# Substitutions in an antibody Fv against a Clostridiales carrier domain protein

The target is a carrier domain-containing protein from a Clostridiales bacterium, possibly just one domain of it.

Target sequence: MRKKMLEIIKKHCALEEAVTEKSKLKDLSLDSLSFVAIIADIETELGIEFEIEELDINVWETAEDVLTATEEKINEKTHEK

Starting Fv: VH: EVQLVESGGGLVQPGGSLRLSCAASGFKLRFMHIHWVRQAPGKGLEWVAYIFAGSGSTSYADSVKGRFTISADTSKNTAYLQMNSLRAEDTAVYYCARDVFIGRSSRGLRYWGQGTLVTVSS VL: DIQMTQSPSSLSASVGDRVTITCRASQSISSYLAWYQQKPGKAPKLLIYSASSLRSGVPSRFSGSGSGTDFTLTISSLQPEDFATYYCQQSYNTPWTFGQGTKVEIK

The two are predicted to dock like this:
């Protein structure tokens, strides 16, 4: 799961360097459209939803922050019947 | 373990001020919606306000708008409710609660604190 | 503001009874409806979200139904631990609003 999310982030990153959990989103040269595309791909691949307020790249600092928030949503969803 | 712990309740005179704290543990408050819900003695639940600390987005019930301010300090993993111009009808147990967005129709207050009592009386 | 009206305000029932509580919204809220259980001196507990989705760990005797303006919480066979006050809550628009509550008491 985390590996897949990092691949999604890398897909939208113009840099050739590896994307890790510690990568700061501002250092990946992502703009708002690229970030929305990352979130849309995560939503599609993992079957979860983000709220409009969460689509703001400035909410997040690192890739780890996005990964952790995604895992929290999945955990809440898998506790459904 | 997800926990929310309210503090700062007490006795206050009408027109006074009080600040409630909601200390969060087991999760990063920045990425969650934190709500305040109150319950007057022997009465039902009343939603008060929410904050999404990541964006600073807030919303308030009409009964408290202009008097109460919800805020968060993400470095302390704590949300606050600043209550000004208090009235007798603000007397209640105040709960903080966590909501994580998993879909617009799937909103719900899944984790709650124990509550803190605010009494507004002369 | 969307007003939520619960019926009845209270009821008395015996263990094993089927209990039905209704909640009416003053306007359509689609399925943006949650149900909570609260026991005296305790914080509320989320039972159901999205009108009909049962939260994990909640007994299967609880069920929810409805969409639009009319919603129902059903307890198929009342147990001793189910004597509590129940609240509906809409999340369609801010301010979020609760119903006035339904107290379920021992007959």
């Amino acid at each position: 799961m985390r590996k897949k999310m990092l691949e999604i982030i890398k897909k939208h990153c113009a840099l050739e360097e590896a994307v890790t959990e510690k990568s700061k989103l501002k250092d990946l040269s992502l703009d708002s459209l690229s970030f929305v595309a990352i979130i849309a791909d995560i939503e599609t691949e993992l079957g979860i939803e983000f709220e409009i307020e969460e689509l703001d790249i400035n909410v997040w600092e690192t890739a780890e922050d996005v990964l952790t928030a995604t895992e929290e949503k999945i955990n809440e969803k898998t506790h459904e019947k | 373990e997800v926990q929310l712990v309210e503090s700062g309740g007490g006795l206050v005179q009408p027109g006074g001020s009080l600040r409630l704290s909601c200390a969060a543990s087991g999760f990063k408050l920045r990425f969650m919606h934190i709500h305040w819900v109150r319950q007057a003695p022997g009465k039902g639940l009343e939603w008060v306000a929410y904050i999404f600390a990541g964006s600073g987005s807030t919303s308030y019930a009409d009964s408290v708008k202009g008097r109460f301010t919800i805020s968060a300090d993400t470095s302390k993993n704590t949300a606050y409710l600043q209550m000004n111009s208090l009235r007798a009808e603000d007397t209640a147990v105040y709960y903080c609660a966590r909501d994580v967005f998993i879909g617009r129709s799937s909103r719900g207050l899944r984790y709650w604190g124990q509550g803190t009592l605010v009494t507004v009386s002369s | 503001d969307i007003q939520m009206t619960q019926s009845p305000s209270s009821l008395s029932a015996s263990v094993g009874d089927r209990v039905t509580i209704t909640c009416r919204a003053s306007q359509s809220i689609s399925s943006y409806l949650a149900w909570y259980q609260q026991k005296p001196g305790k914080a509320p507990k989320l039972l159901i979200y999205s009108a009909s989705s049962l939260r994990s760990g909640v007994p299967s005797r609880f069920s929810g139904s409805g969409s639009g303006t009319d919603f129902t919480l059903t307890i198929s066979s009342l147990q001793p631990e189910d004597f509590a006050t129940y609240y509906c809550q809409q999340s369609y628009n801010t301010p979020w609003t609760f119903g006035q509550g339904t107290k379920v008491e021992i007959k």

The site spans helices and loops and is strongly acidic: target E49, E51, E53, E54, E61, D65, E72, E76 and E80 lie alongside the nonpolar F50, V59 and W60. The Fv meets it mainly through its heavy-chain CDR loops.

Binder residues are labelled heavy or light, and numbering runs sequentially along each chain rather than following an antibody scheme. All structures and binding effects are computational predictions, not experimental measurements. Each design is built from, and compared with, the best so far, called the reference.

## Heavy F101->W and R107->K

Both substitutions lie in CDR-H3. Heavy F101 rests against target E49, F50 and E51 and makes a backbone hydrogen bond to K73, while heavy R107 forms a salt bridge with target E51. For this variant, predicted affinity falls sharply.

No reliable pose emerges, so the new contacts are unknown. The larger ring may not fit, or the shorter lysine may replace arginine poorly.

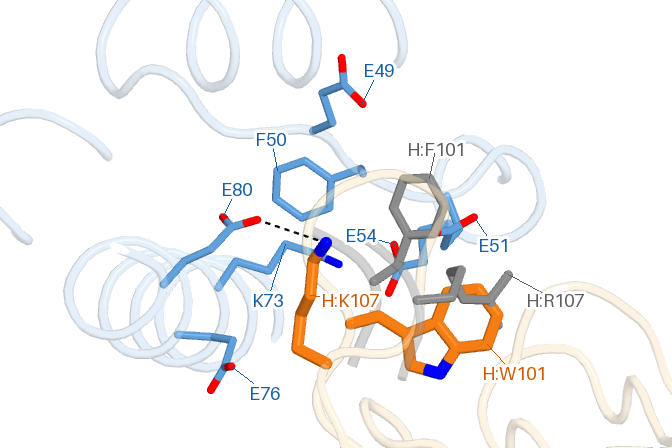
Heavy F101->W and R107->K, with old side chains gray, new ones orange, and target residues, including E49, F50, E51 and K73, blue. Dashes in these pictures mark polar contacts in a single prediction; the discussion ignores those that don't recur across predictions.

## Heavy R107->I and Y111->Q

Heavy R107 pairs with target E51, whereas heavy Y111 only grazes target E76. The binder carrying both substitutions is predicted to underperform the reference by a wide margin.

Again the pose is uncertain. Isoleucine cannot form a salt bridge, a plausible cause, though the glutamine may contribute.

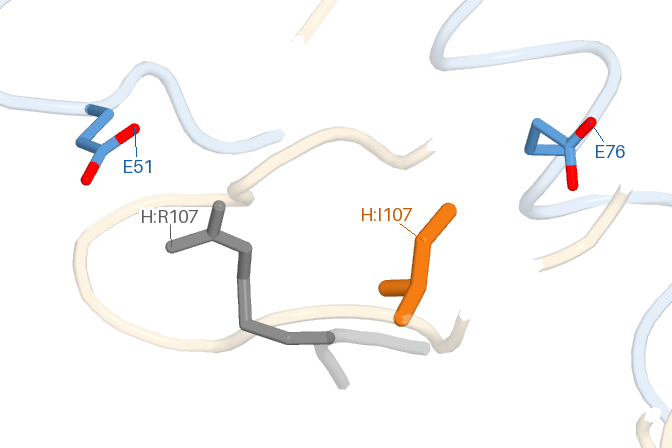
Heavy R107->I, laid onto the earlier design's pose, with target E51 and E76.

## Heavy M32->K and F101->Y

Heavy M32, in CDR-H1, lies against target E72, and heavy F101 covers target E49 to E51. Relative to the reference, this design is predicted to bind better, and both substitutions are carried forward.

Heavy K32 forms a salt bridge with target E72, and the tyrosine keeps the phenylalanine's contacts. Heavy I102 and R104 gain backbone hydrogen bonds to target E49. Giving a carboxylate a positive partner probably helps, but the two substitutions are not separated here.

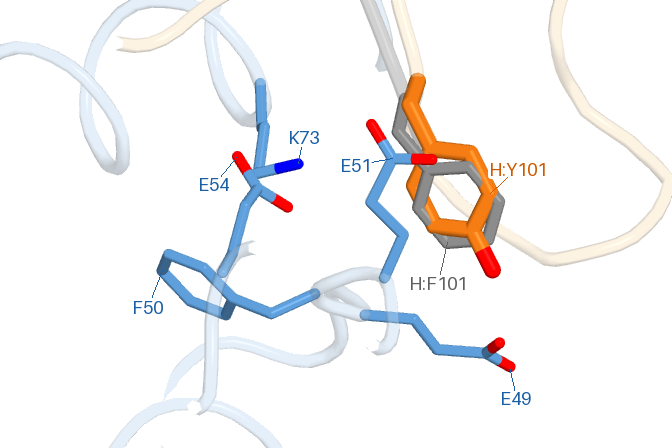
Heavy F101->Y with target E49, F50, E51 and K73.

## Heavy F52->H and I102->Y

Heavy F52, in CDR-H2, contacts target E53, E54 and V59. Heavy I102 touches target K73, E76 and K77 and shares a backbone hydrogen bond with E49. The substitutions reduce predicted affinity.

The histidine loses target E54, and the tyrosine retains only target E76. Thinner packing at either position could explain the loss.

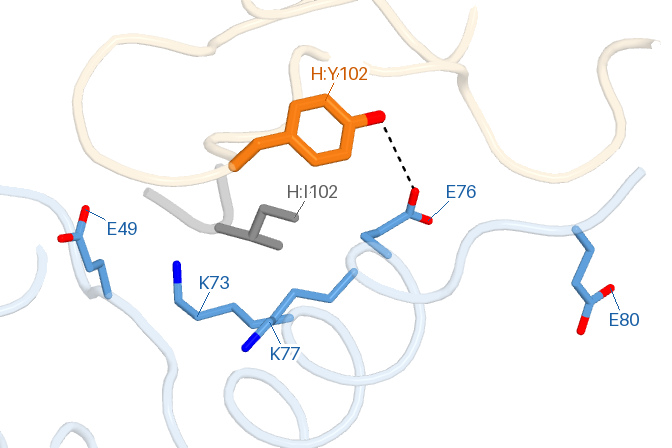
Heavy I102->Y with target E49, K73, E76 and K77.

## Heavy R110->K and light Y49->L

Heavy R110, in CDR-H3, forms a salt bridge with target E76, which the framework residue light Y49 just brushes. What follows from changing both is enhanced binding in the model, and this design becomes the reference.

Heavy K110 keeps the bridge and also packs against target E76. Light L49 grazes target E80, and light S56 gains a backbone hydrogen bond with target H79. The smaller side chains may let this edge settle more closely, though neither can be credited alone.

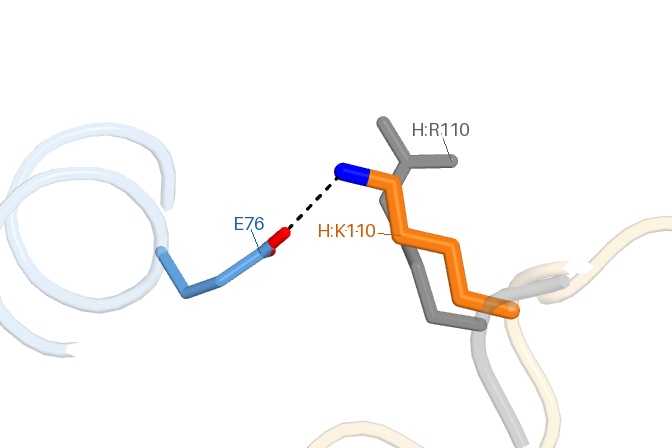
Heavy R110->K with target E76.

## Heavy F52->V and G103->I

Heavy F52 sits against target E53 and V59, and heavy G103, in CDR-H3, scarcely reaches target E49. The prediction for this pair is a large loss of binding.

The isoleucine contacts target E49, but the valine hardly meets target E53. The pose shifts, and heavy R30 loses its hydrogen bonds to the backbone of target N58 and V59. Removing the ring may take away a support, or replacing glycine may strain the loop.

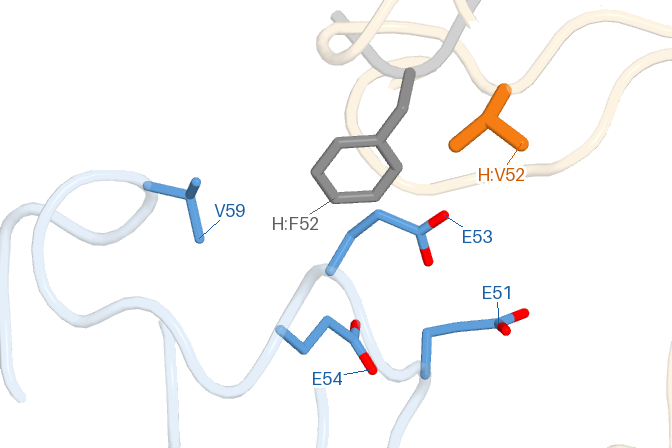
Heavy F52->V with target E51, E53, E54 and V59.

## Heavy A53->P

Heavy A53, in CDR-H2, has no lasting contact with the target. For the proline variant, predicted affinity rises, and the substitution is kept.

Proline makes no steady contact either, so contacts do not explain the gain. Its restricted backbone may stabilize the loop bearing heavy F52.

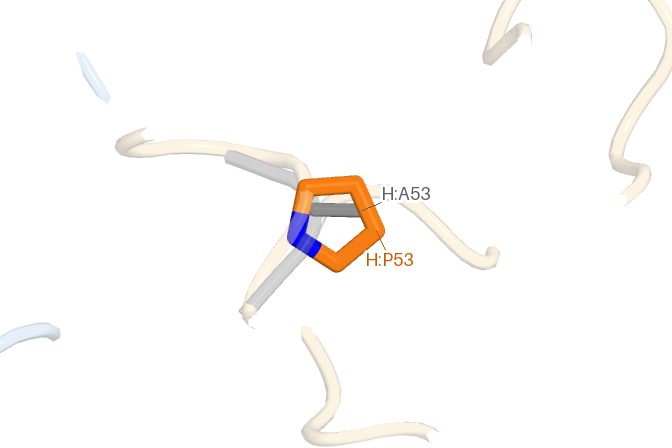
Heavy A53->P, with no target residue close enough to be drawn.

## Heavy K32->F

Heavy K32 forms a salt bridge with target E72. With phenylalanine here, the binder is predicted to underperform the reference.

The ring touches target E72 but cannot balance its charge. This single substitution suggests that the position benefits from a positive group more than from bulk.

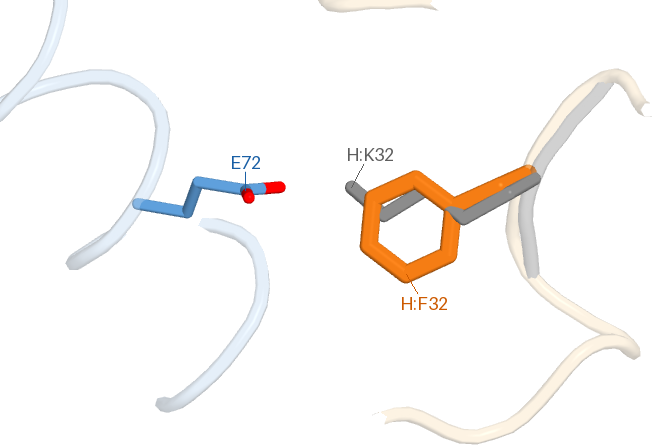
Heavy K32->F with target E72.

## Heavy R30->E

Heavy R30, in CDR-H1, hydrogen bonds to the backbone of target N58 and V59 and leans on E61. Relative to the reference, the glutamate variant is expected to bind far worse.

The model yields no dependable pose. Glutamate cannot donate arginine's hydrogen bonds and brings negative charge to an acidic surface, and both effects probably matter.

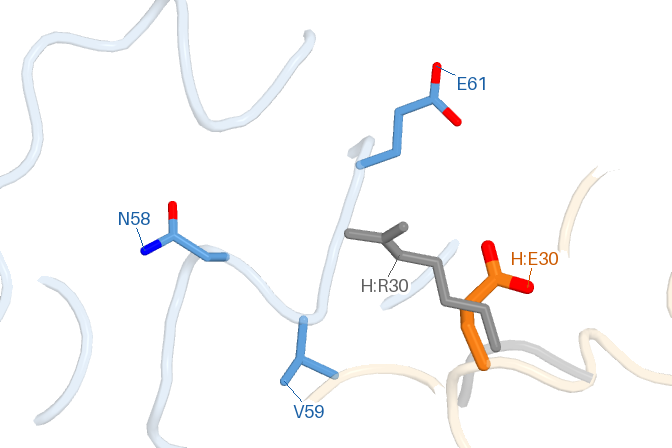
Heavy R30->E with target N58, V59 and E61.

## Heavy K28->R and G103->K

Heavy K28, in CDR-H1, pairs with target D65, and heavy G103 skims target E49. The substitutions are roughly neutral for predicted affinity, so the reference stands.

Heavy R28 bridges both target E61 and D65, and heavy K103 lies against target E49. Light R55, however, loses a hydrogen bond to the backbone of target E76. The changes may cancel, or extra surface ion pairs may simply add little.

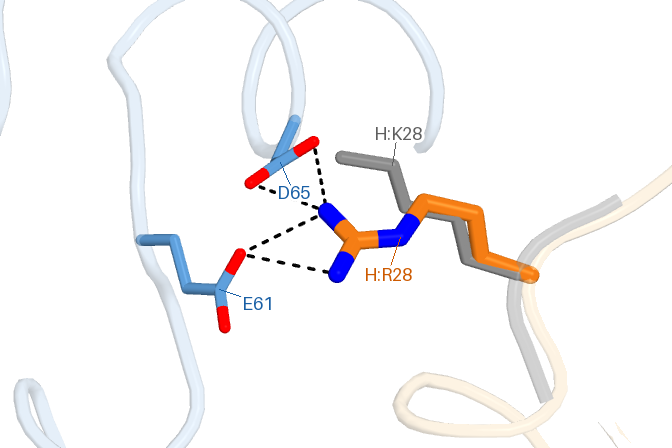
Heavy K28->R with target E61 and D65.

## Heavy Y101->H and S106->L

Heavy Y101 spans target E49, F50 and E51, while heavy S106, also in CDR-H3, hydrogen bonds to target E80. Changing both impairs modelled binding.

The histidine hydrogen bonds to target K73 but gives up E49 and F50. The leucine touches target E80 without a hydrogen bond. Either the smaller ring or the lost serine hydroxyl could be responsible.

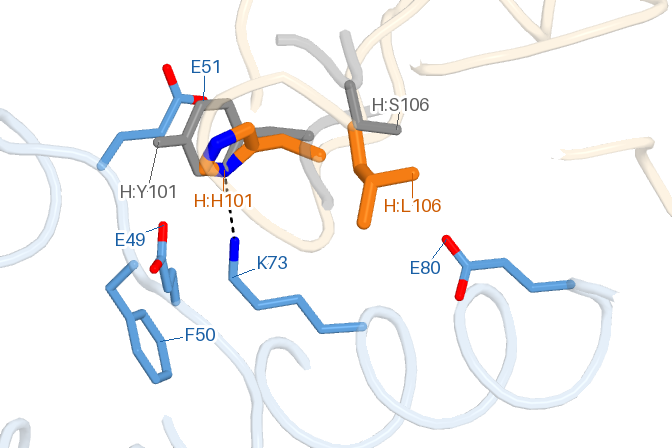
Heavy Y101->H and S106->L with target E49, F50, E51, K73 and E80.

## Heavy F52->W and R98->N

Heavy F52 contacts target E53 and V59, and heavy R98, at the base of CDR-H3, forms a salt bridge with target E72. The predicted result is a large loss of binding.

The tryptophan adds contact with target E54, while the asparagine has no stable partner. Heavy H33 and S106 lose hydrogen bonds to target E51 and E80, respectively. The bulky ring may disturb the surrounding fit, but this design cannot separate that from the missing bridge.

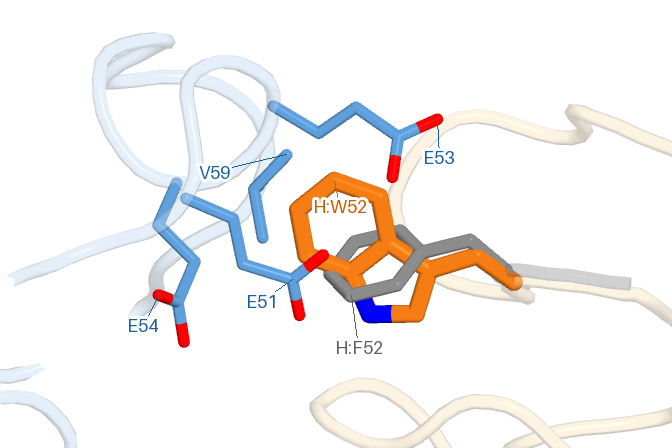
Heavy F52->W with target E51, E53, E54 and V59.

## Light S53->F

Light S53, in CDR-L2, touches target E80. For this variant, predicted affinity stays about level, and the serine is retained.

The ring also touches target E80, while heavy I102 and S106 lose their contacts with it. The larger side chain seems to trade interactions without adding any net benefit.

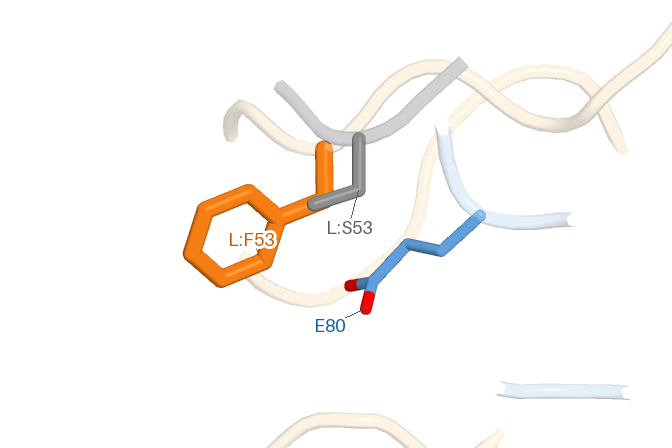
Light S53->F with target E80.

## Heavy R104->G

Heavy R104, in CDR-H3, forms a salt bridge with target E49. The binder carrying glycine is predicted to roughly match the reference, which stays unchanged.

The glycine backbone and heavy Y101 now hydrogen bond to target E49. They may compensate, or the bridge may contribute little to begin with.

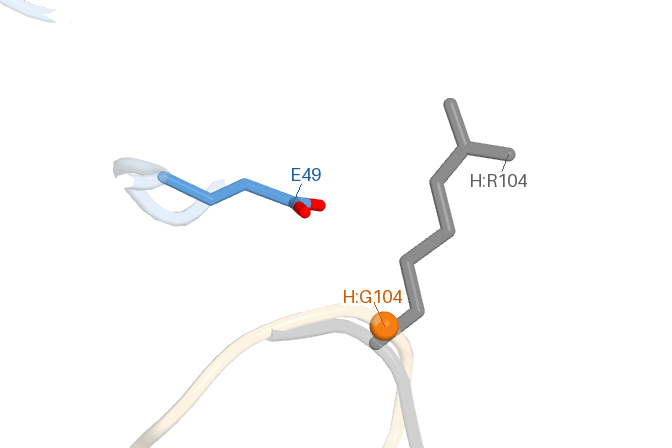
Heavy R104->G with target E49.

## Heavy S55->T and R98->Q

Heavy S55, in CDR-H2, lightly touches target E53 and V59, and heavy R98 pairs with target E72. This design is expected to bind about the same as the reference and is not carried forward.

The threonine packs against target E53, and the glutamine makes no lasting contact. The bridge appears dispensable here, perhaps because heavy K32 still pairs with target E72 or the threonine compensates. Its loss alone is therefore unlikely to explain the result for heavy F52->W and R98->N.

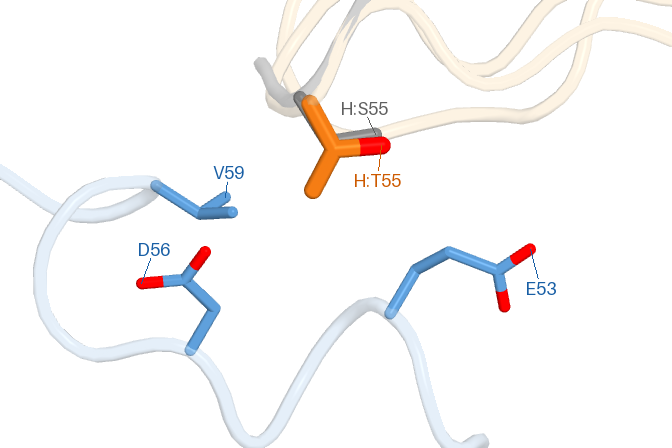
Heavy S55->T with target E53, D56 and V59.

## Heavy M32->K, A53->P, F101->Y and R110->K with light Y49->L

The best design overall carries these five substitutions. It is predicted to bind far better than the start, with moderate confidence in the modelled interface.

Final Fv: VH: EVQLVESGGGLVQPGGSLRLSCAASGFKLRFKHIHWVRQAPGKGLEWVAYIFPGSGSTSYADSVKGRFTISADTSKNTAYLQMNSLRAEDTAVYYCARDVYIGRSSRGLKYWGQGTLVTVSS VL: DIQMTQSPSSLSASVGDRVTITCRASQSISSYLAWYQQKPGKAPKLLILSASSLRSGVPSRFSGSGSGTDFTLTISSLQPEDFATYYCQQSYNTPWTFGQGTKVEIK

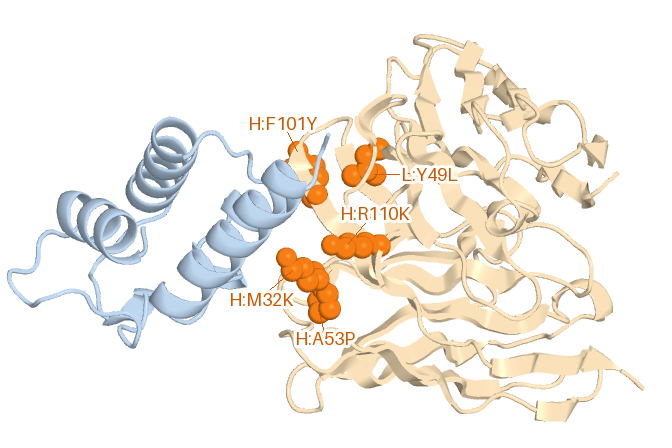
The whole final complex, with the target pale blue, the binder pale orange and the substituted side chains as orange spheres.

## What this target wants from a binder

The predictions favor positive side chains placed against particular carboxylates: heavy K32 at target E72, heavy R107 at target E51, heavy K110 at target E76, and lysine or arginine at heavy 28 for target D65. They also favor heavy R30, which donates hydrogen bonds to the target backbone. Single substitutions support heavy R30 and K32 most directly, whereas the bridges from heavy R98 and R104 appear replaceable.

For packing, the favored designs use six-membered aromatic rings, with heavy F52 over target E53 and V59 and heavy Y101 over target E49 to E51. Proline is favored at heavy 53, and CDR-L2 holds the target's C-terminal end, largely through backbone hydrogen bonds.

The predictions argue against an acid at heavy 30 or a nonpolar ring at heavy 32. Replacing heavy R107, or changing the ring system at heavy 52 or 101, also looks risky, although that evidence comes only from paired substitutions.